Student: The target is the type 1 fimbriae regulatory protein FimE: MRDYLFPDEIERLIATVKKSPRHGIRNNLMILLTYRHGLRISELVDLRLSDIDLQSGRINCRRLKGSLQNIHPLEGDELRLIKRWLRIRSNPSSEYLFISERGTPITRQAAWRIFKEAGEKAKLEINVRPHMLKHSCGYYLADKGCDTRLIQEYLGHKNIQNTVRYTQTNAKRFEGLWR

The starting minibinder is: MSAYDLSDADVLAVVKEYAARLNLSEDTQLDVVDALKAFPSSRDAVRDFFTNKLGEEGFERNKAFIFRLADELEAR

Predicted structure:
């Protein structure tokens, strides 16, 4: 069973959540950040405003114990979406990035349900779960030609064996060798 | 007691006991902790997670061992 999404499936997932009448901006941002930064659901819901530097375009990926913390750049679309979300969220004083309509931090249970339901509404062939988006990040970087060491650093893996899965079977890493 | 009431570290310690037989990398063990803390029932959490990871047949082959993990958490 495939445990990651192809880029076109990520695009379909995002397109689907954008149509949500009440939480489209928030849910879009949750999916986008999870995918582009290889976050676990616990890391996503724990993101703080202090982890985001809008001026420099940086995000501090506060990883779970057993992974290394690192700082990633934010692209323009991510910055715009973050700014839109901060403008509309129900509790502007919360230290957490993601909050419910009641102003409390999004729980792991709620985030899990949001991702699962988004995949169901997008009618994807696989049952979407949050950890699949993290793996989608790893596979995307491998497909783009990033070496295992770079992917290891980006995802915060202490042990490179956790990263090898993304590069081990990628035939694209052999392309161009005879040119 | 449910996985909700345990710390991430306590849940991870239990997951590590089952990791070798299930061939779970350290990274995947943390994903299992996330799943266990996303469901009110530990059995539902591991069923959902391992059906996705192993497929239906793979889950059924390992069902008793996987449910032992869940039951150990609930016994705490």
């Amino acid at each position: 069973m495939r445990d990651y999404l192809f880029p076109d499936e990520i695009e379909r997932l995002i397109a689907t959540v954008k149509k949500s009448p009440r939480h489209g901006i928030r849910n879009n941002l949750m999916i986008l950040l999870t995918y582009r930064h290889g976050l676990r659901i616990s890391e996503l819901v724990d993101l703080r405003l202090s982890d985001i530097d809008l001026q420099s375009g940086r995000i501090n990926c506060r990883r779970l114990k057993g992974s290394l913390q690192n700082i990633h750049p934010l692209e323009g679309d991510e910055l715009r979406l973050i700014k839109r979300w901060l403008r509309i969220r129900s509790n502007p004083s919360s230290e957490y990035l993601f909050i419910s309509e009641r102003g409390t931090p999004i729980t792991r249970q709620a985030a899990w349900r949001i991702f699962k339901e988004a995949g169901e509404k997008a009618k994807l062939e696989i049952n979407v779960r949050p950890h699949m988006l993290k793996h989608s990040c790893g596979y995307y970087l491998a497909d783009k030609g990033c070496d295992t060491r770079l992917i290891q650093e980006y995802l915060g893996h202490k042990n490179i064996q956790n990263t090898v899965r993304y590069t081990q079977t990628n035939a694209k890493r052999f392309e161009g060798l005879w040119r | 007691m449910s996985a909700y009431d345990l710390s991430d570290a306590d849940v991870l310690a239990v997951v590590k006991e089952y990791a070798a037989r299930l061939n779970l990398s350290e990274d995947t063990q943390l994903d299992v902790v996330d799943a266990l803390k996303a469901f009110p029932s530990s059995r539902d959490a591991v069923r959902d997670f391992f059906t996705n990871k192993l497929g239906e047949e793979g889950f059924e082959r390992n069902k008793a061992f996987i449910f032992r993990l869940a039951d150990e958490l609930e016994a705490r």

Tutor: Every structure and binding effect we discuss is computed, and none is measured.

Student: The binder's Asp48 forms a salt bridge with FimE's Arg129. What would you anticipate from D48M?

Tutor: A decline in predicted binding. Methionine lies against the target's Trp112 and Arg129 but cannot pair with the arginine's charge, which probably explains the drop.

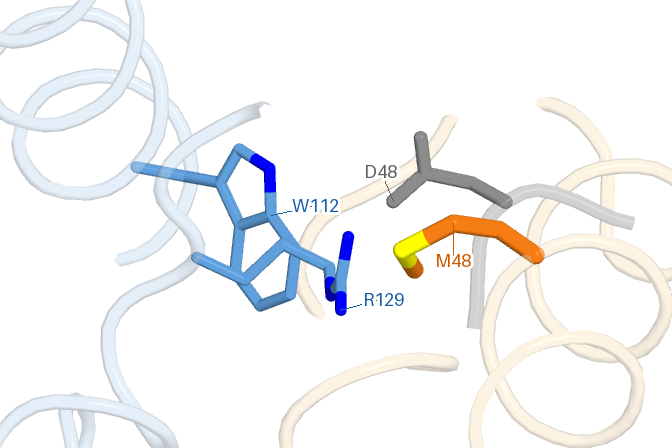
D48M beside FimE's Trp112 and Arg129, with the old side chain gray, the new one orange and target residues blue. Throughout, dashed lines are the polar contacts of just the one model drawn; a bond that most other predictions lack is treated as absent in the text.

Student: I can only afford improvements. Do D34W, F39R and F49G together qualify? Asp34 bonds with the target's Ile41, Ser42 and Arg108, while the phenylalanines touch its Trp112 and His131, respectively.

Tutor: They don't; predicted binding falls sharply. No reliable pose emerges. Losing a polar network and two aromatic contacts could explain that, but I can't apportion the blame.

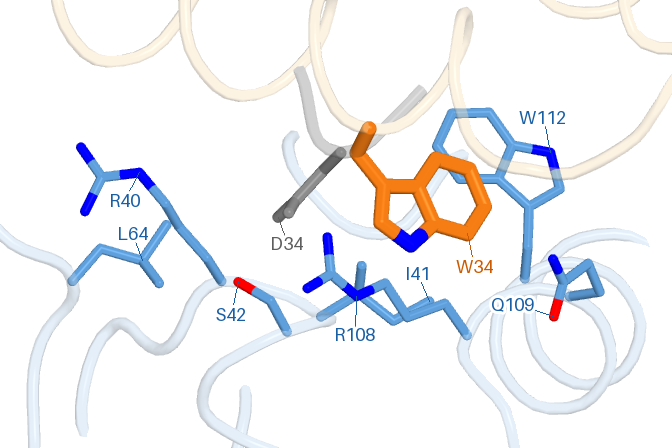
D34W, overlaid on the earlier pose, near FimE's Ile41, Ser42 and Arg108.

Student: Should D48I, replacing that same partner of FimE's Arg129, go into affinity maturation?

Tutor: No; it is predicted to undermine binding. Isoleucine still touches the arginine, but the salt bridge is gone again, suggesting that contact alone is a poor substitute.

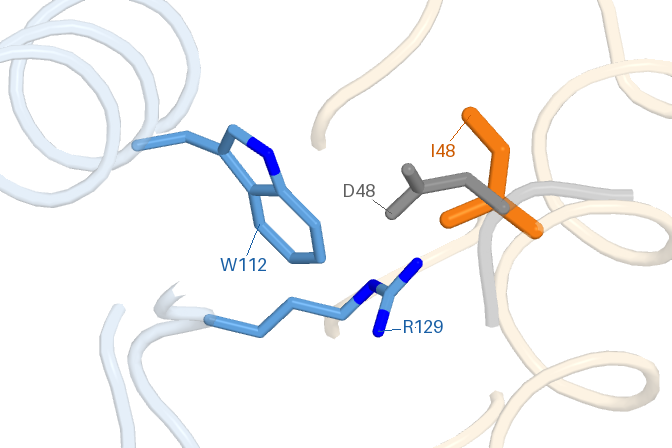
D48I beside FimE's Trp112 and Arg129.

Student: Keep or cut S25Y, T28Y and D48E? Ser25 hydrogen-bonds to FimE's Asn162, Thr28 has no steady partner, and Asp48 has its salt bridge.

Tutor: Cut; modelled binding worsens. Tyr25 meets the target's Gln161, Tyr28 hydrogen-bonds to its Asp3 and Arg165, and Glu48 preserves the bridge. These contacts don't explain the decline.

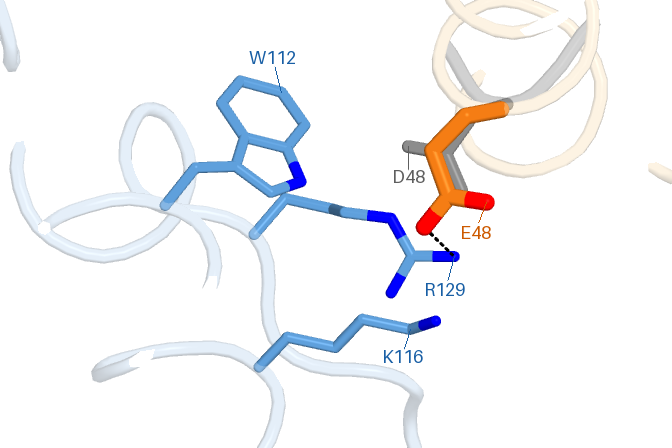
D48E among FimE's Trp112, Lys116 and Arg129.

Student: Should I prioritize L30D? Leu30, in the binder's second helix, rests against FimE's Arg40 and Leu64.

Tutor: Yes; predicted binding rises, and this becomes the current lead. Asp30 touches the target's Arg40 and makes a backbone hydrogen bond with it. That arginine trades salt bridges with the binder's Asp27 and Asp31 for one with Asp34, while Asp27 picks up FimE's Arg165. Another acid probably suits this basic patch.

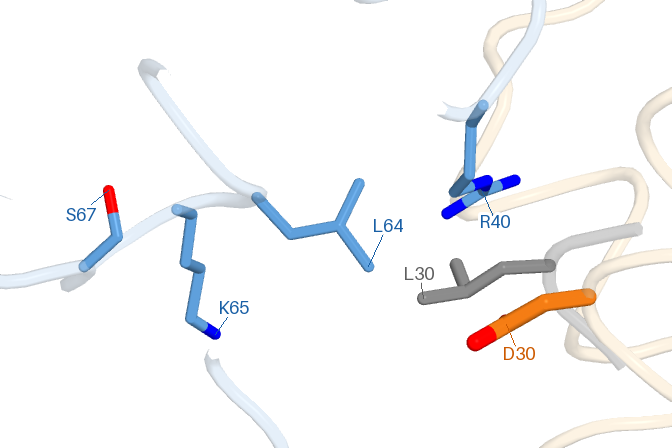
L30D near FimE's Arg40, Leu64 and Lys65.

Student: What would you expect from adding K37A, D48M and N52D? Lys37 contacts FimE's Arg108 and Gln109, Asp48 pairs with its Arg129, and Asn52 hydrogen-bonds to its Asn127.

Tutor: A predicted improvement, so all three join the current lead. Ala37 still touches FimE's Arg108, Met48 lies against its Trp112 and Arg129, and Asp52 bridges to that Arg129 and bonds backbone to backbone with its Met1. Since D48M alone hurt, Asp52 plausibly takes over the charge pairing and frees methionine to pack, though this round isolates no single mutation.

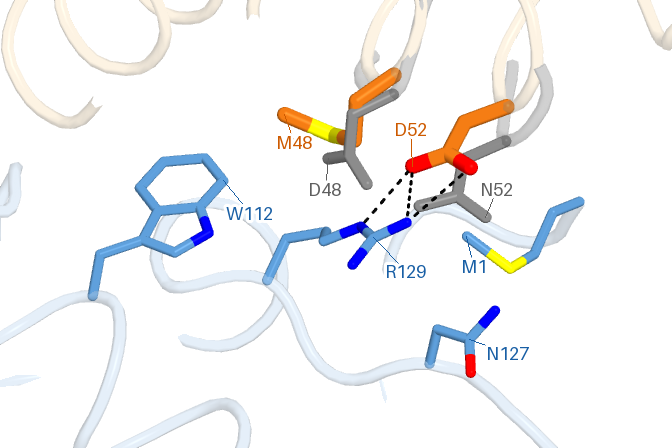
N52D and D48M with FimE's Met1, Trp112, Asn127 and Arg129.

Student: Does P40D earn a place in my budget? Pro40, in a binder loop, only grazes FimE's Gln109.

Tutor: It doesn't; computed binding is about level, so proline stays. Aspartate gains a hydrogen bond to that glutamine, perhaps worth little more than the bonds to water it replaces.

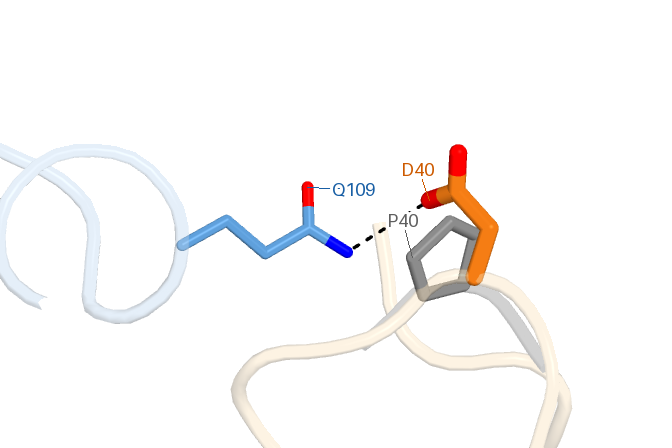
P40D beside FimE's Gln109.

Student: Should D31F, A35S and A38V go forward? Asp31 touches the target's His131, pairs with its Lys134 and hydrogen-bonds to its His135. Both alanines sit against its Trp112.

Tutor: No; they are predicted to undermine binding severely, and the binder can't be placed with confidence. Phenylalanine cannot replace the charge pair, and the other two may fit poorly against the tryptophan.

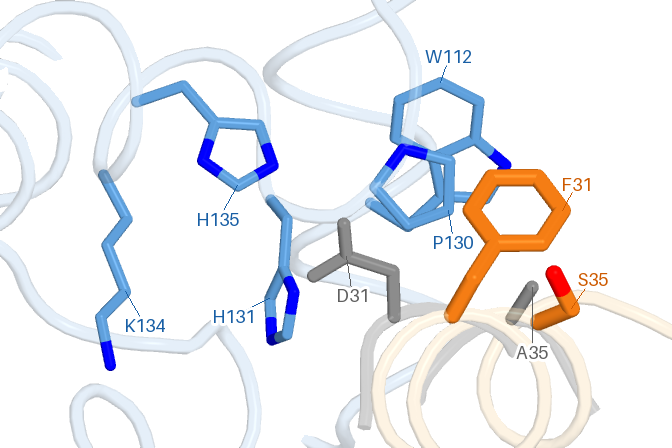
D31F and A35S near FimE's Trp112, His131, Lys134 and His135.

Student: Give me a call on E26I, D30T and A35G. Glu26 brushes FimE's Asn159 and Asn162, Asp30 now pairs with its Arg40 and Lys65, and Ala35 meets its Trp112.

Tutor: Cut; predicted binding is far worse, with no dependable pose. Threonine lacks the charge for those salt bridges, and glycine may loosen the helix, but the effects can't be separated.

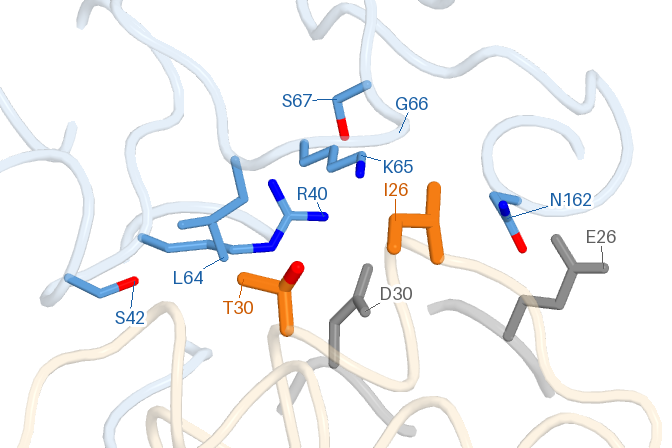
D30T and E26I near FimE's Arg40, Lys65 and Asn162.

Student: Is D31E a priority? It changes the aspartate held by FimE's His131, Lys134 and His135.

Tutor: No, put it aside; expected binding drops steeply. Glu31 still touches the target's His131, but pairs with its Arg129 and loses the links to its Lys134 and His135. The charge is identical, so reach seems to matter here, down to one methylene group.

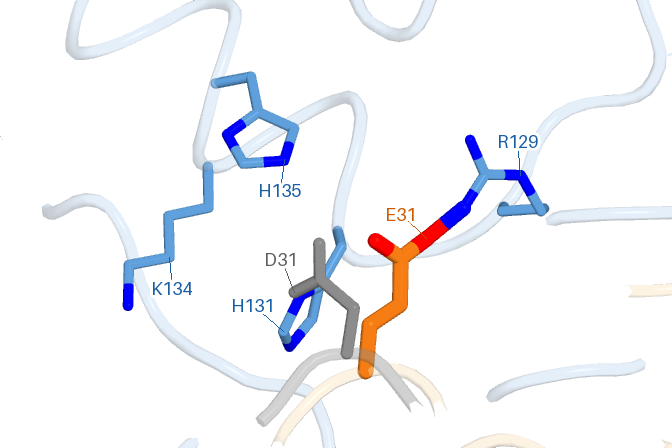
D31E among FimE's Arg129, His131, Lys134 and His135.

Student: Ala35 rests on FimE's Trp112. What do you anticipate for A35V?

Tutor: A large predicted decline. Valine still touches the tryptophan, but the binder's Asp52 loses its hold on the target's Met1. A branched side chain may be too bulky here, and it also favors helices less than alanine does.

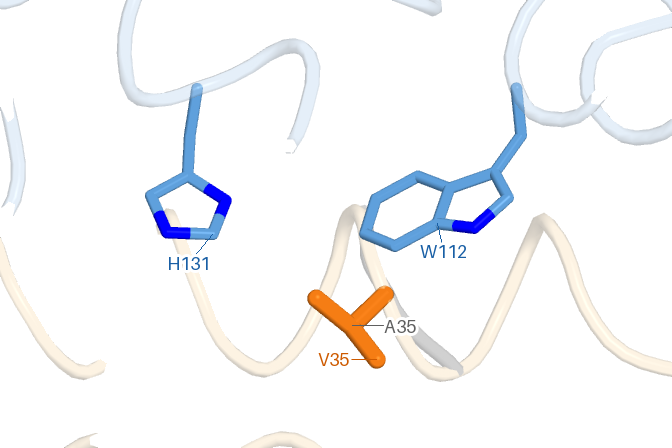
A35V beside FimE's Trp112 and His131.

Student: Phe39, in a binder loop, leans on that tryptophan too. Does F39L qualify for the budget?

Tutor: It does; modelled binding goes up, and it enters the current lead. Leucine keeps the contact with FimE's Trp112. It may fit more comfortably, but the unchanged contacts don't reveal why.

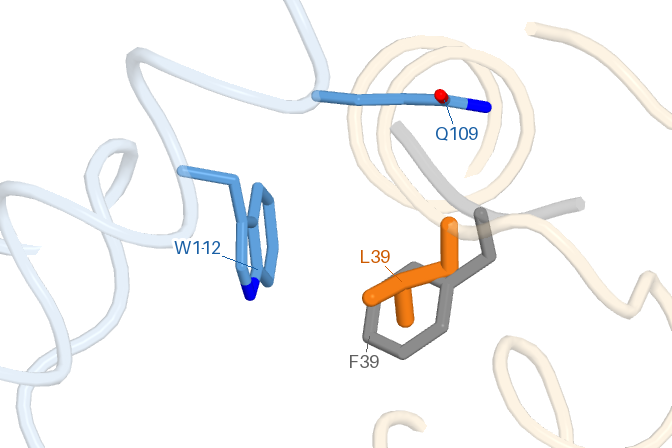
F39L beside FimE's Gln109 and Trp112.

Student: Should S25D, A38P and L39F go into maturation? Ser25 now has no steady partner, while Ala38 and Leu39 touch FimE's Trp112.

Tutor: No; predicted binding suffers badly. The binder shifts: Asp25 hydrogen-bonds to the target's Asn159 and Asn162, Pro38 and Phe39 still meet the tryptophan, and Asp30 loses FimE's Arg40. Proline may distort the helix, and L39F undoes the previous gain.

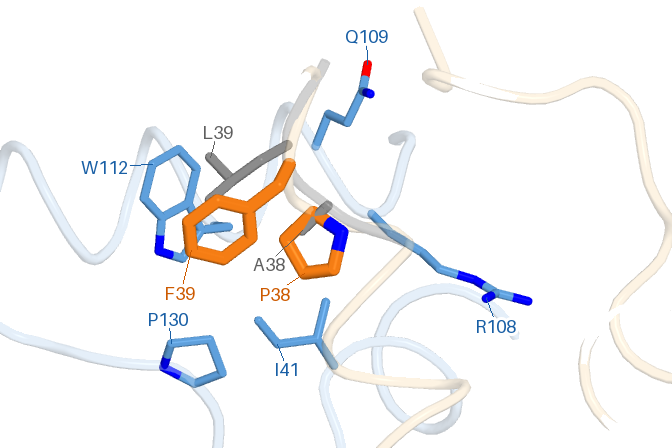
A38P and L39F near FimE's Arg108, Gln109 and Trp112.

Student: Keep or cut E26Q, D34E and A37I? Glu26 skims FimE's Asn159 and Asn162, Asp34 engages its Arg40, Ile41 and Ser42, and Ala37 touches its Arg108.

Tutor: Cut; computed binding worsens greatly, and no trustworthy pose remains. Larger side chains at binder positions 34 and 37 might crowd the interface, though neither is tested alone.

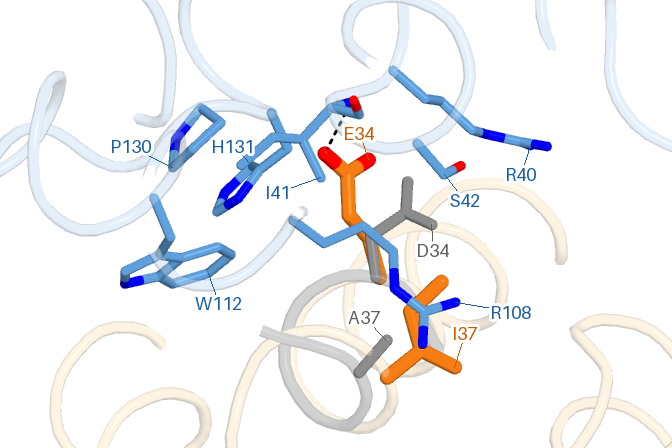
D34E and A37I near FimE's Arg40, Ile41, Ser42 and Arg108.

Student: Would you prioritize E26Y, at the glutamate that skims those two target asparagines?

Tutor: No; predicted binding falls a long way. Tyrosine hardly reaches them either, while the binder's Leu39 loses FimE's Trp112 and Asp52 loses its backbone bond to FimE's Met1. The negative charge may help near this basic surface, but the local contacts don't explain so large a drop.

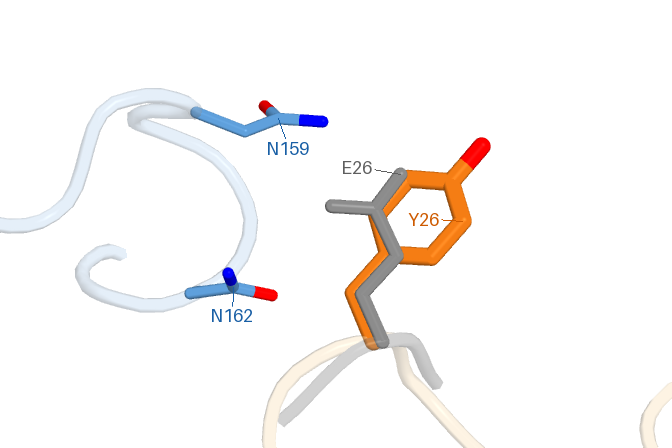
E26Y beside FimE's Asn159 and Asn162.

Student: Which design comes out best overall?

Tutor: The one carrying L30D, K37A, F39L, D48M and N52D. It is predicted to bind far better than the start, with a confidently modelled interface: MSAYDLSDADVLAVVKEYAARLNLSEDTQDDVVDALAALPSSRDAVRMFFTDKLGEEGFERNKAFIFRLADELEAR

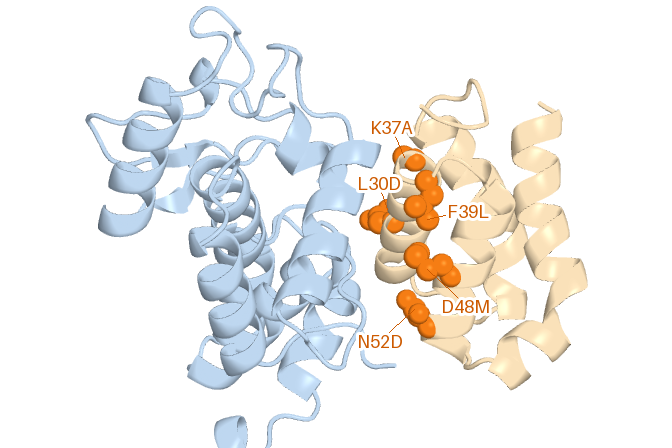
The final complex, with FimE pale blue, the binder pale orange and the mutated side chains as orange spheres.

Student: So what does FimE want from a binder?

Tutor: The predictions favor aspartates along the second helix, facing the target's basic residues. Asp27 pairs with FimE's Lys134 and Arg165, Asp30 with its Arg40 and Lys65, Asp31 with its Lys134, and Asp34 with its Arg40. From the other helices, Asp8 pairs with its Arg108 and Asp52 with its Arg129.

They also favor nonpolar side chains around FimE's Trp112, supplied by the binder's small Ala35 and Ala38 together with Leu39 and Met48. The binder's Phe49 rests on the target's His131.

Avoid leaving FimE's Arg129 without an acidic partner. In the binder, avoid lengthening Asp31, putting valine at 35 or putting tyrosine at 26. Against this target, the predictions reward the fit of a side chain as well as its charge.